# A Nanobody on Toxin HicA: Reading an Interface Edit by Edit

The target is Toxin HicA from an Actinomycetes bacterium.

Target sequence: MKKIEKSLRNLRNNPENAQFAELLAVCVYFFGKPHRHGGSHIVFRTGLLEDPRIVIQARGKSAMGYQVRQLLMLIDKMERDSSHD

Starting nanobody, numbered sequentially along the chain: QVQLVETGGGLVQAGGSLRLSCAASGRTGYINVMAWFRQAPGTEREFVALIFKNGDTEYADSVKGRFVISRDNDKNMAYLQMNSLKSEDTAIYYCGAKLAPVGITIEELQKRLYWGQGTQVTVSS

Computed backbone of the complex, before any changes:
Amino acid sequence: MKKIEKSLRNLRNNPENAQFAELLAVCVYFFGKPHRHGGSHIVFRTGLLEDPRIVIQARGKSAMGYQVRQLLMLIDKMERDSSHD
Amino acid sequence: QVQLVETGGGLVQAGGSLRLSCAASGRTGYINVMAWFRQAPGTEREFVALIFKNGDTEYADSVKGRFVISRDNDKNMAYLQMNSLKSEDTAIYYCGAKLAPVGITIEELQKRLYWGQGTQVTVSS
Repeated sequence: MKKIEKSLRNLRNNPENAQFAELLAVCVYFFGKPHRHGGSHIVFRTGLLEDPRIVIQARGKSAMGYQVRQLLMLIDKMERDSSHD
Repeated sequence: QVQLVETGGGLVQAGGSLRLSCAASGRTGYINVMAWFRQAPGTEREFVALIFKNGDTEYADSVKGRFVISRDNDKNMAYLQMNSLKSEDTAIYYCGAKLAPVGITIEELQKRLYWGQGTQVTVSS
């Protein structure tokens, strides 16, 4: 768990310069194995009605900053929604 | 809301094996961890094993090498294969599930889990 914790911290601290491997690891932690994989695009089914899919792609070793921000916003929403249940 | 149903409990002789199943339904998109806890009469509920959606697992020391947790993410199922059973494994086994924030401790997770009704495992000598 410490590896994922470090990855999430890195994504939150600097989403514009994030490593793709860390974005991928955090996505797999929350959503499991991606259900579609083609070319540079990796697709996760979230199981959420409002946000049913997350798409990420690498640019070399780097993550795309807007995808990191989208993931972080979704994580915050999911944690907020789960706490109120 | 998440509902959990455990199956597979029963009576088994020491040295035997048993496989527990847990089926999750409801808002399962918010589940990234499934866990087994157990409670014997006169004791507190104790951690047995957990598994995250990414496949990472953790086990209580008392069951390491004897129990194997697994899951089927598409079916929202978790399984506990219990081998080399001992009389001290006798307990009600509870399935738990939740969205686990990164870095959460087992103690904090236990406070947040949705719980099933439990299934009795009795190990006779």

Every structure and every verdict below is computed, with each edit's effect inferred from how a prediction model rates the interface; nothing here is measured.

## CDR1, CDR2 and the middle of CDR3

Step 1 applies Y30H/K53V/A100E to the starting design. The edited binder is much less likely to bind, by the model, so the starting design remains the current lead. In CDR1, Y30 rests against the target's L48, M78 and D81 and hydrogen-bonds to D81. In CDR2, K53 lies against target F31 and G32, while A100 in CDR3 uses its backbone to hydrogen-bond to target Y29. After the edits, none of the three is placed reliably. One likely factor is that histidine lacks tyrosine's larger ring and phenol hydroxyl, but the three edits cannot be separated.

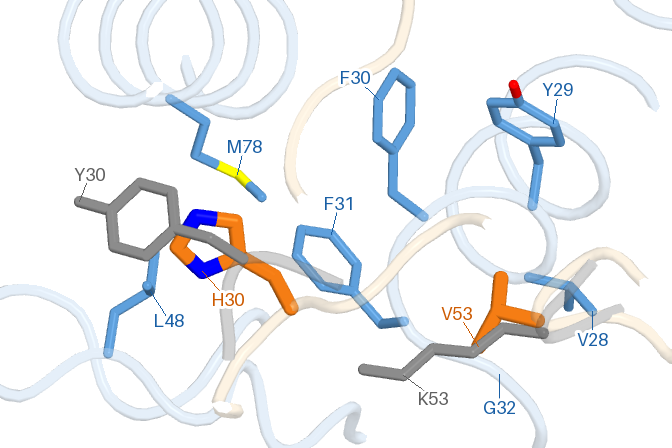
Close-up of Y30H and K53V, with the variant laid onto the earlier design's pose: old side chains are gray, new ones orange, and target residues V28, Y29, F30, F31, G32, L48 and M78 blue. In every panel, a dashed line is a polar contact in that particular model; some don't hold up in repeat predictions, and the text doesn't count them.

Step 2 applies K98Y/Y114H, both in CDR3. The modelled interaction gets much weaker, and the lead is unchanged. K98's side chain hydrogen-bonds to the backbone of target S82, and Y114 hydrogen-bonds to D85, the target's last residue. Neither replacement settles into a dependable position. Tyrosine cannot supply lysine's positive charge, which may matter beside this acidic end of the target, though the pair leaves the blame shared.

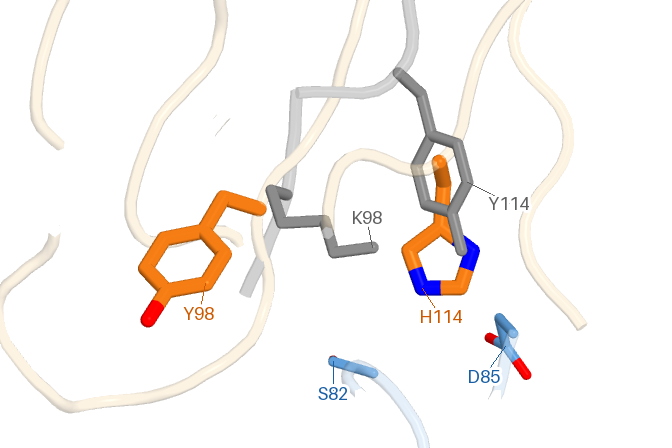
Close-up of Y114H and K98Y beside target residues S82 and D85.

Step 3 applies P101Y/Y114H. Again the binder is much less likely to bind, by the model, and the starting design stays in front. P101, in CDR3, only grazes target Y29 and E79, and the much larger tyrosine does no more. H114 still lies against target D85 but loses the hydrogen bond that Y114 made. That lost bond is a plausible contributor, but it seems a small change for so large a predicted drop.

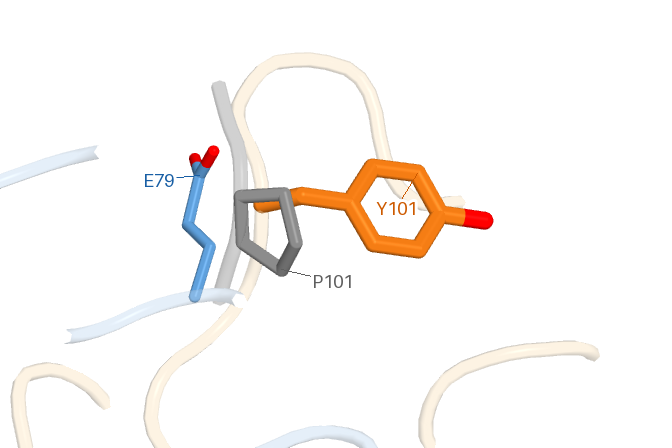
Close-up of P101Y beside target residue E79.

Step 4 applies K53F/N54I/L99N. The model rates the result far below the current lead, which is kept. K53 and N54 are CDR2 neighbours: the first covers target F31 and G32, the second V28 and Y29. L99, in CDR3, nestles among target F30, M78, E79 and S82. All three new side chains lack a trustworthy placement. Asparagine's polar amide is probably a poor match for the greasy F30 and M78, although the CDR2 edits may also contribute.

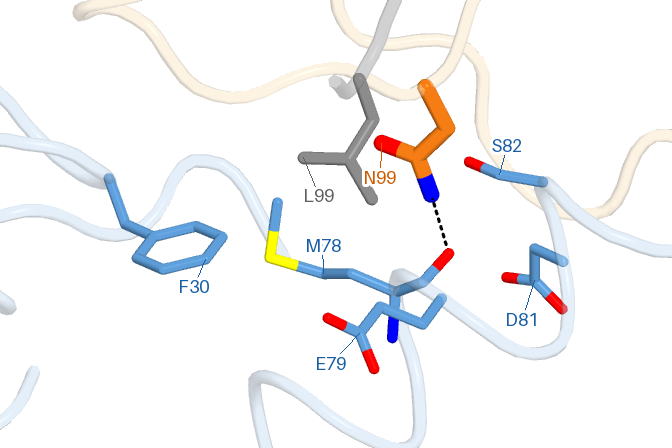
Close-up of L99N beside target residues F30, M78, E79, D81 and S82.

Step 5 applies I31V/N54D. The modelled interaction is much weaker, and the lead does not move. I31, in CDR1, has no lasting contact with the target, and valine is a close relative. N54 sits against target V28 and Y29, and aspartate puts a negative charge there. That charge may suit this mostly hydrophobic spot badly, but neither new residue is positioned with confidence, so the contacts cannot settle it.

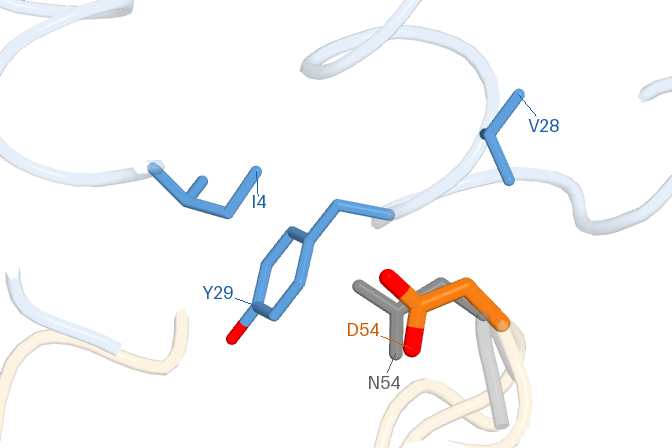
Close-up of N54D, with the variant laid onto the earlier design's pose, beside target residues I4, V28 and Y29.

## The hydrophobic patch around target F30

Step 6 applies I31R/K98G/V102P. This version is more likely to bind, by the model, and all three edits are carried forward in a new current lead. R31 just brushes target S82, while G98 gives up lysine's hydrogen bond and touches nothing steadily. P102, in CDR3, covers the same five target residues as V102 did: I4, E5, L8, Y29 and F30. Elsewhere, binder R112 gains a salt bridge with target E79, and Y30 loses its hydrogen bond to D81. Proline's rigidity may help hold CDR3 in shape, but no single edit can claim the gain.

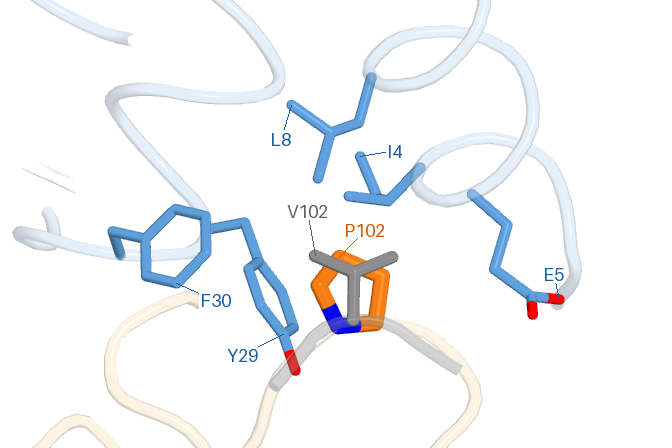
Close-up of V102P beside target residues I4, E5, L8, Y29 and F30.

Step 7 applies G29Y/P101L to that lead. The prediction comes out about level, so neither edit is kept. In CDR1, G29 skims target T46 and G47, and Y29 sits more firmly on G47. In CDR3, L101 reaches target F30 and E79, where P101 had only a light touch. R31 gains a salt bridge with target D85, while R112 loses its own with E79. The exchange of one charged pair for another may be why the balance hardly moves.

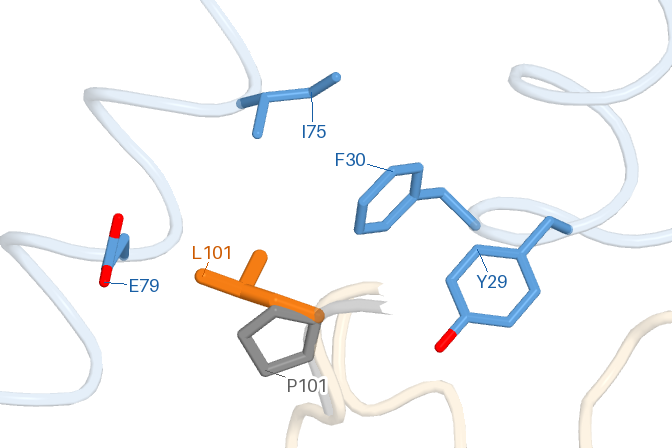
Close-up of P101L beside target residues Y29, F30, I75 and E79.

Step 8 applies L99K/P101S/R112S. The edited design is much less likely to bind, by the model, and the lead from step 6 stands. L99 fills the patch formed by target F30, M78, E79 and S82, and R112 pairs with E79. Serine has no charge to keep that pairing, and none of the new side chains is modelled dependably. Lysine's charge is probably costly against F30 and M78, but the effects of the three edits are mixed.

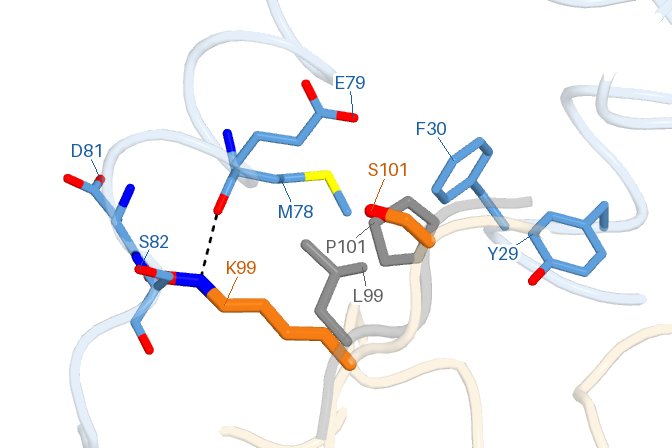
Close-up of L99K and P101S beside target residues Y29, F30, M78, E79, D81 and S82.

Step 9 applies Y30F/L99I. The modelled interaction weakens greatly, so both edits are dropped. The binder's whole pose shifts. Its F30 now meets target F30, F31 and M78, leaving L48 and D81, while I99 keeps M78 and S82 but loses target F30 and E79. The salt bridge from R112 to E79 also goes. Isoleucine is as greasy as leucine but branches differently, which hints that shape matters here as well as hydrophobicity.

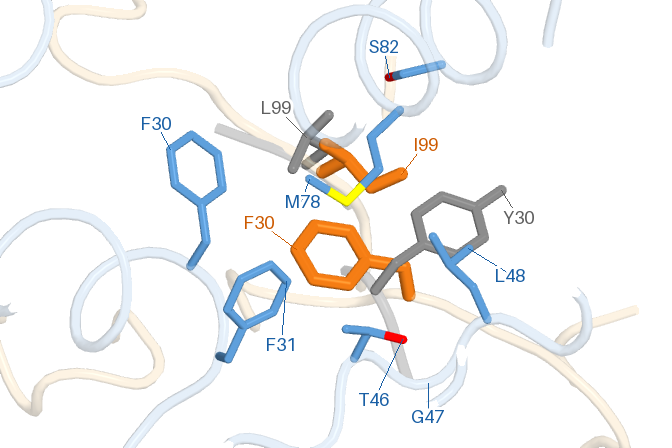
Close-up of Y30F and L99I beside target residues F30, F31, T46, G47, L48, M78 and S82.

Step 10 applies N32M/Y114H. By the model, binding is much less likely, and the current lead holds. N32, in CDR1, lies against target F30; Y114 has no steady partner in this lead. Neither replacement has a reliable position. Methionine is greasier than asparagine and might be expected to suit a phenylalanine, so the contacts do not explain this result.

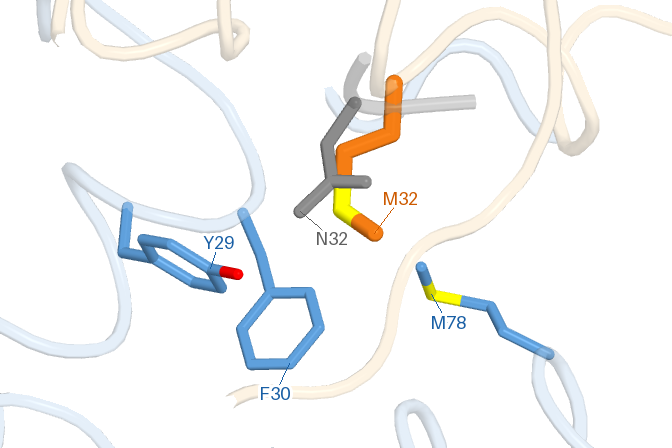
Close-up of N32M beside target residues Y29, F30 and M78.

## Target Y29, F30 and the chain's end

Step 11 applies F52Y/P101L. The model now favors the edited binder over the lead, and both edits are carried forward. In CDR2, F52 lies on target Y29; Y52 keeps that contact and adds M1. L101 again meets target F30 and E79, and the salt bridge from R112 to E79 is lost. Leucine's larger greasy side chain probably suits F30 better than proline's. Yet P101L brought no clear gain alongside G29Y, so the credit stays with the pair.

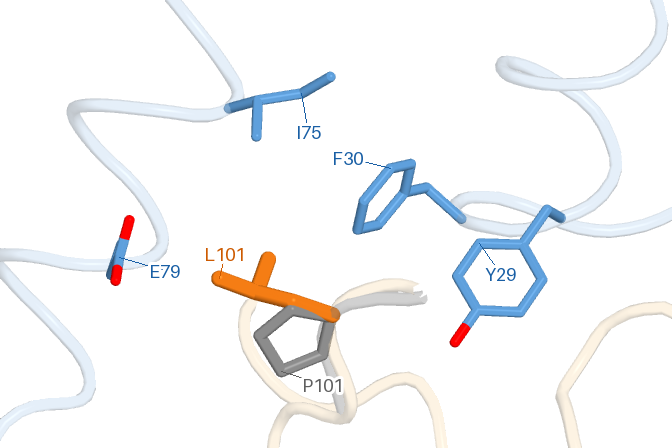
Close-up of P101L beside target residues Y29, F30, I75 and E79.

Step 12 applies T105D/Q110E/Y114L, all in CDR3. The modelled interaction gets stronger, and the trio joins the current lead. Positions 105 and 110 touch nothing steadily before or after. Y114 sits on target H84, whereas L114 sits on D85. Y30, though unedited, gains a backbone-to-backbone hydrogen bond with target G47, and its side chain gains one to the backbone of S82. These new bonds fit the improvement, but the contacts do not show which edit brings them about.

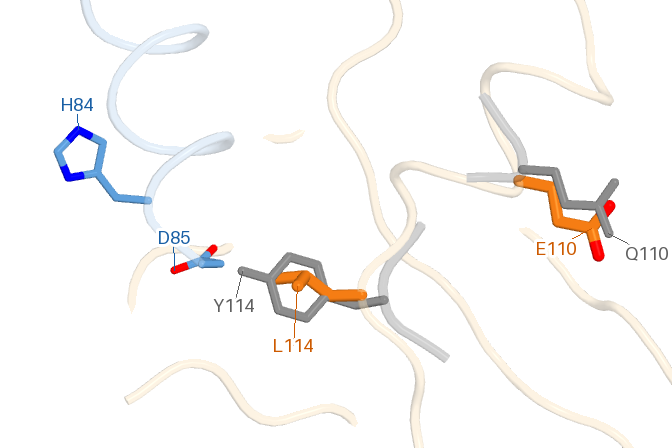
Close-up of Y114L and Q110E beside target residues H84 and D85.

Step 13 applies Y30L/N32M/P102Y. This combination is much less likely to bind, by the model, and is set aside. Y30 is now a hub, touching target G47, L48, M78, D81 and S82 and hydrogen-bonding to three of them. P102 covers I4, E5, L8, Y29 and F30, and N32 lies on F30. No replacement is placed with any certainty. Leucine's side chain cannot hydrogen-bond, a likely loss at position 30, though the other two edits may share the damage.

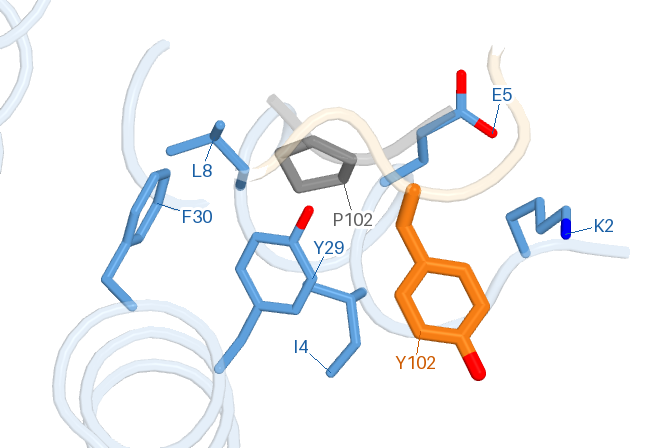
Close-up of P102Y, with the variant laid onto the earlier design's pose, beside target residues K2, I4, E5, L8, Y29 and F30.

## CDR3 and CDR1 across the target's helices

Step 14 applies L99F/P102V. The predicted interaction falls away sharply, and the lead is retained. F99 keeps L99's contacts with target F30, M78 and E79 and adds S82. V102 holds only I4 and E5, although the starting design's valine reached all five residues in this patch. Y30 loses its hydrogen bonds to G47 and D81. Phenylalanine's extra bulk may disturb the neighbouring contacts, but the pair does not isolate it.

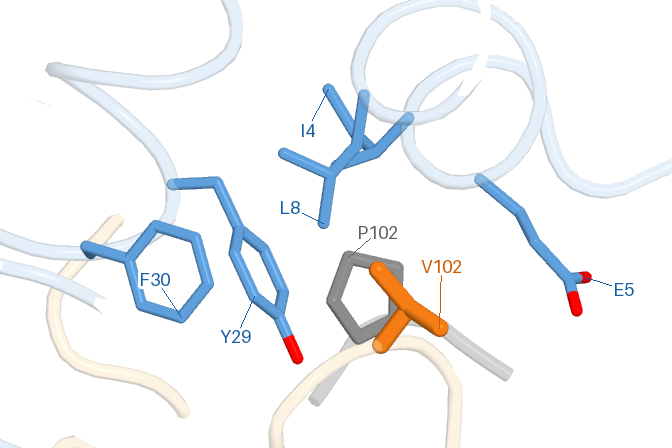
Close-up of P102V beside target residues I4, E5, L8, Y29 and F30.

Step 15 applies Y52M/K53R/L99Y. The model puts this version far behind the current lead, so nothing is adopted. In CDR2, M52 still lies on target Y29 and R53 on F31, just as Y52 and K53 did. Y99 loses target F30 and E79 and meets M78 and S82 instead, while Y30 loses its contacts with D81 and its bond to G47. Tyrosine, bulkier and more polar than leucine, may fit the patch poorly; the CDR2 contacts offer no explanation.

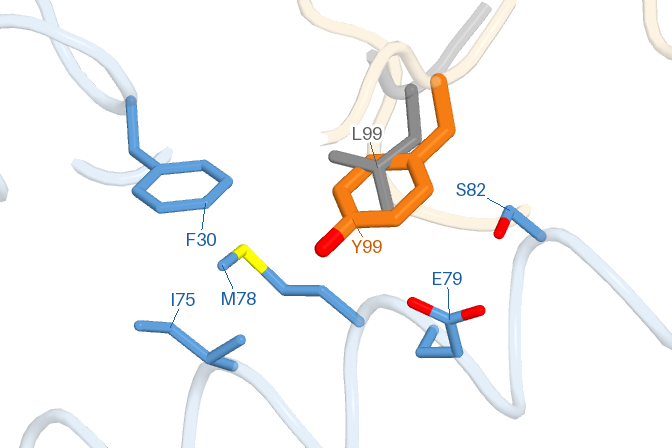
Close-up of L99Y beside target residues F30, I75, M78, E79 and S82.

Step 16 applies R31L/Y52K/L114N. The edited binder is less likely to bind, by the model, and the lead from step 12 is kept. R31 forms a salt bridge with target D85, which L31 cannot do. K52 still lies on Y29, but N114 loses L114's contact with D85. Y30 also gives up G47 and its hydrogen bond to the backbone of S82. Losing the charge pair is a reasonable part of the explanation, but three edits change at once.

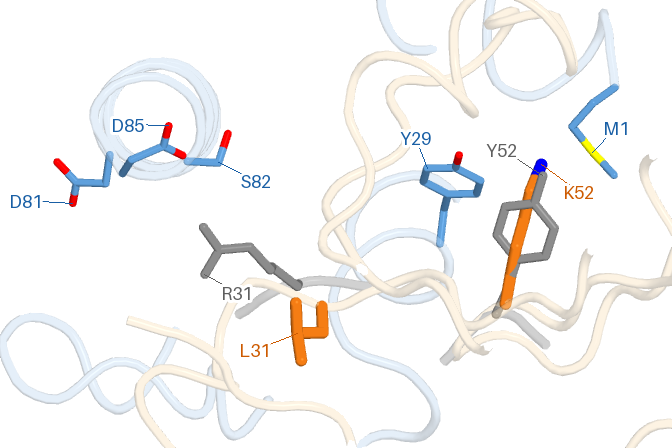
Close-up of Y52K and R31L beside target residues M1, Y29, D81, S82 and D85.

The best design overall is the lead from step 12, predicted to be far better than the start. It carries I31R, F52Y, K98G, P101L, V102P, T105D, Q110E and Y114L.

Final design: QVQLVETGGGLVQAGGSLRLSCAASGRTGYRNVMAWFRQAPGTEREFVALIYKNGDTEYADSVKGRFVISRDNDKNMAYLQMNSLKSEDTAIYYCGAGLALPGIDIEELEKRLLWGQGTQVTVSS

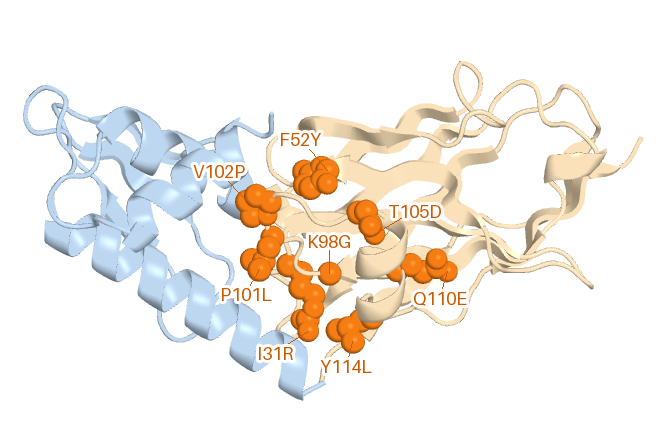
The whole final complex, with the target pale blue, the binder pale orange, and side chains that differ from the start shown as orange spheres.

## What this target wants from a binder

The predictions favor a greasy CDR3 surface against the target's helices. L99 faces F30 and M78, and every replacement tried (N, K, I, F and Y) belongs to a much weaker combination. Hydrophobicity alone therefore does not appear to be enough, though no replacement was tested by itself. Beside it, leucine at 101 and compact proline at 102 belong to the best design; tyrosine at either position appears only in weaker sets.

In CDR1, keep tyrosine at 30. It offers both an aromatic ring and a hydroxyl, and H, F and L all come with large predicted losses, always in company. Arginine at 31 suits the acidic end of the target, where it can pair with D85. Keep N32 too, since methionine fares badly in both its combinations.

In CDR2, an aromatic residue at 52 against target Y29 is the safer choice, with K53 and N54 left alone. The evidence at all three positions comes from grouped edits.

At 114, leucine is favored, while histidine sits in a much weaker set all three times. Glycine is acceptable at 98, so lysine's hydrogen bond is not essential, and neither is the salt bridge from R112. The acidic edits at 105 and 110 come with a gain that their contacts do not explain. Above all, avoid placing polar or charged groups against F30 and M78, and avoid disturbing Y30.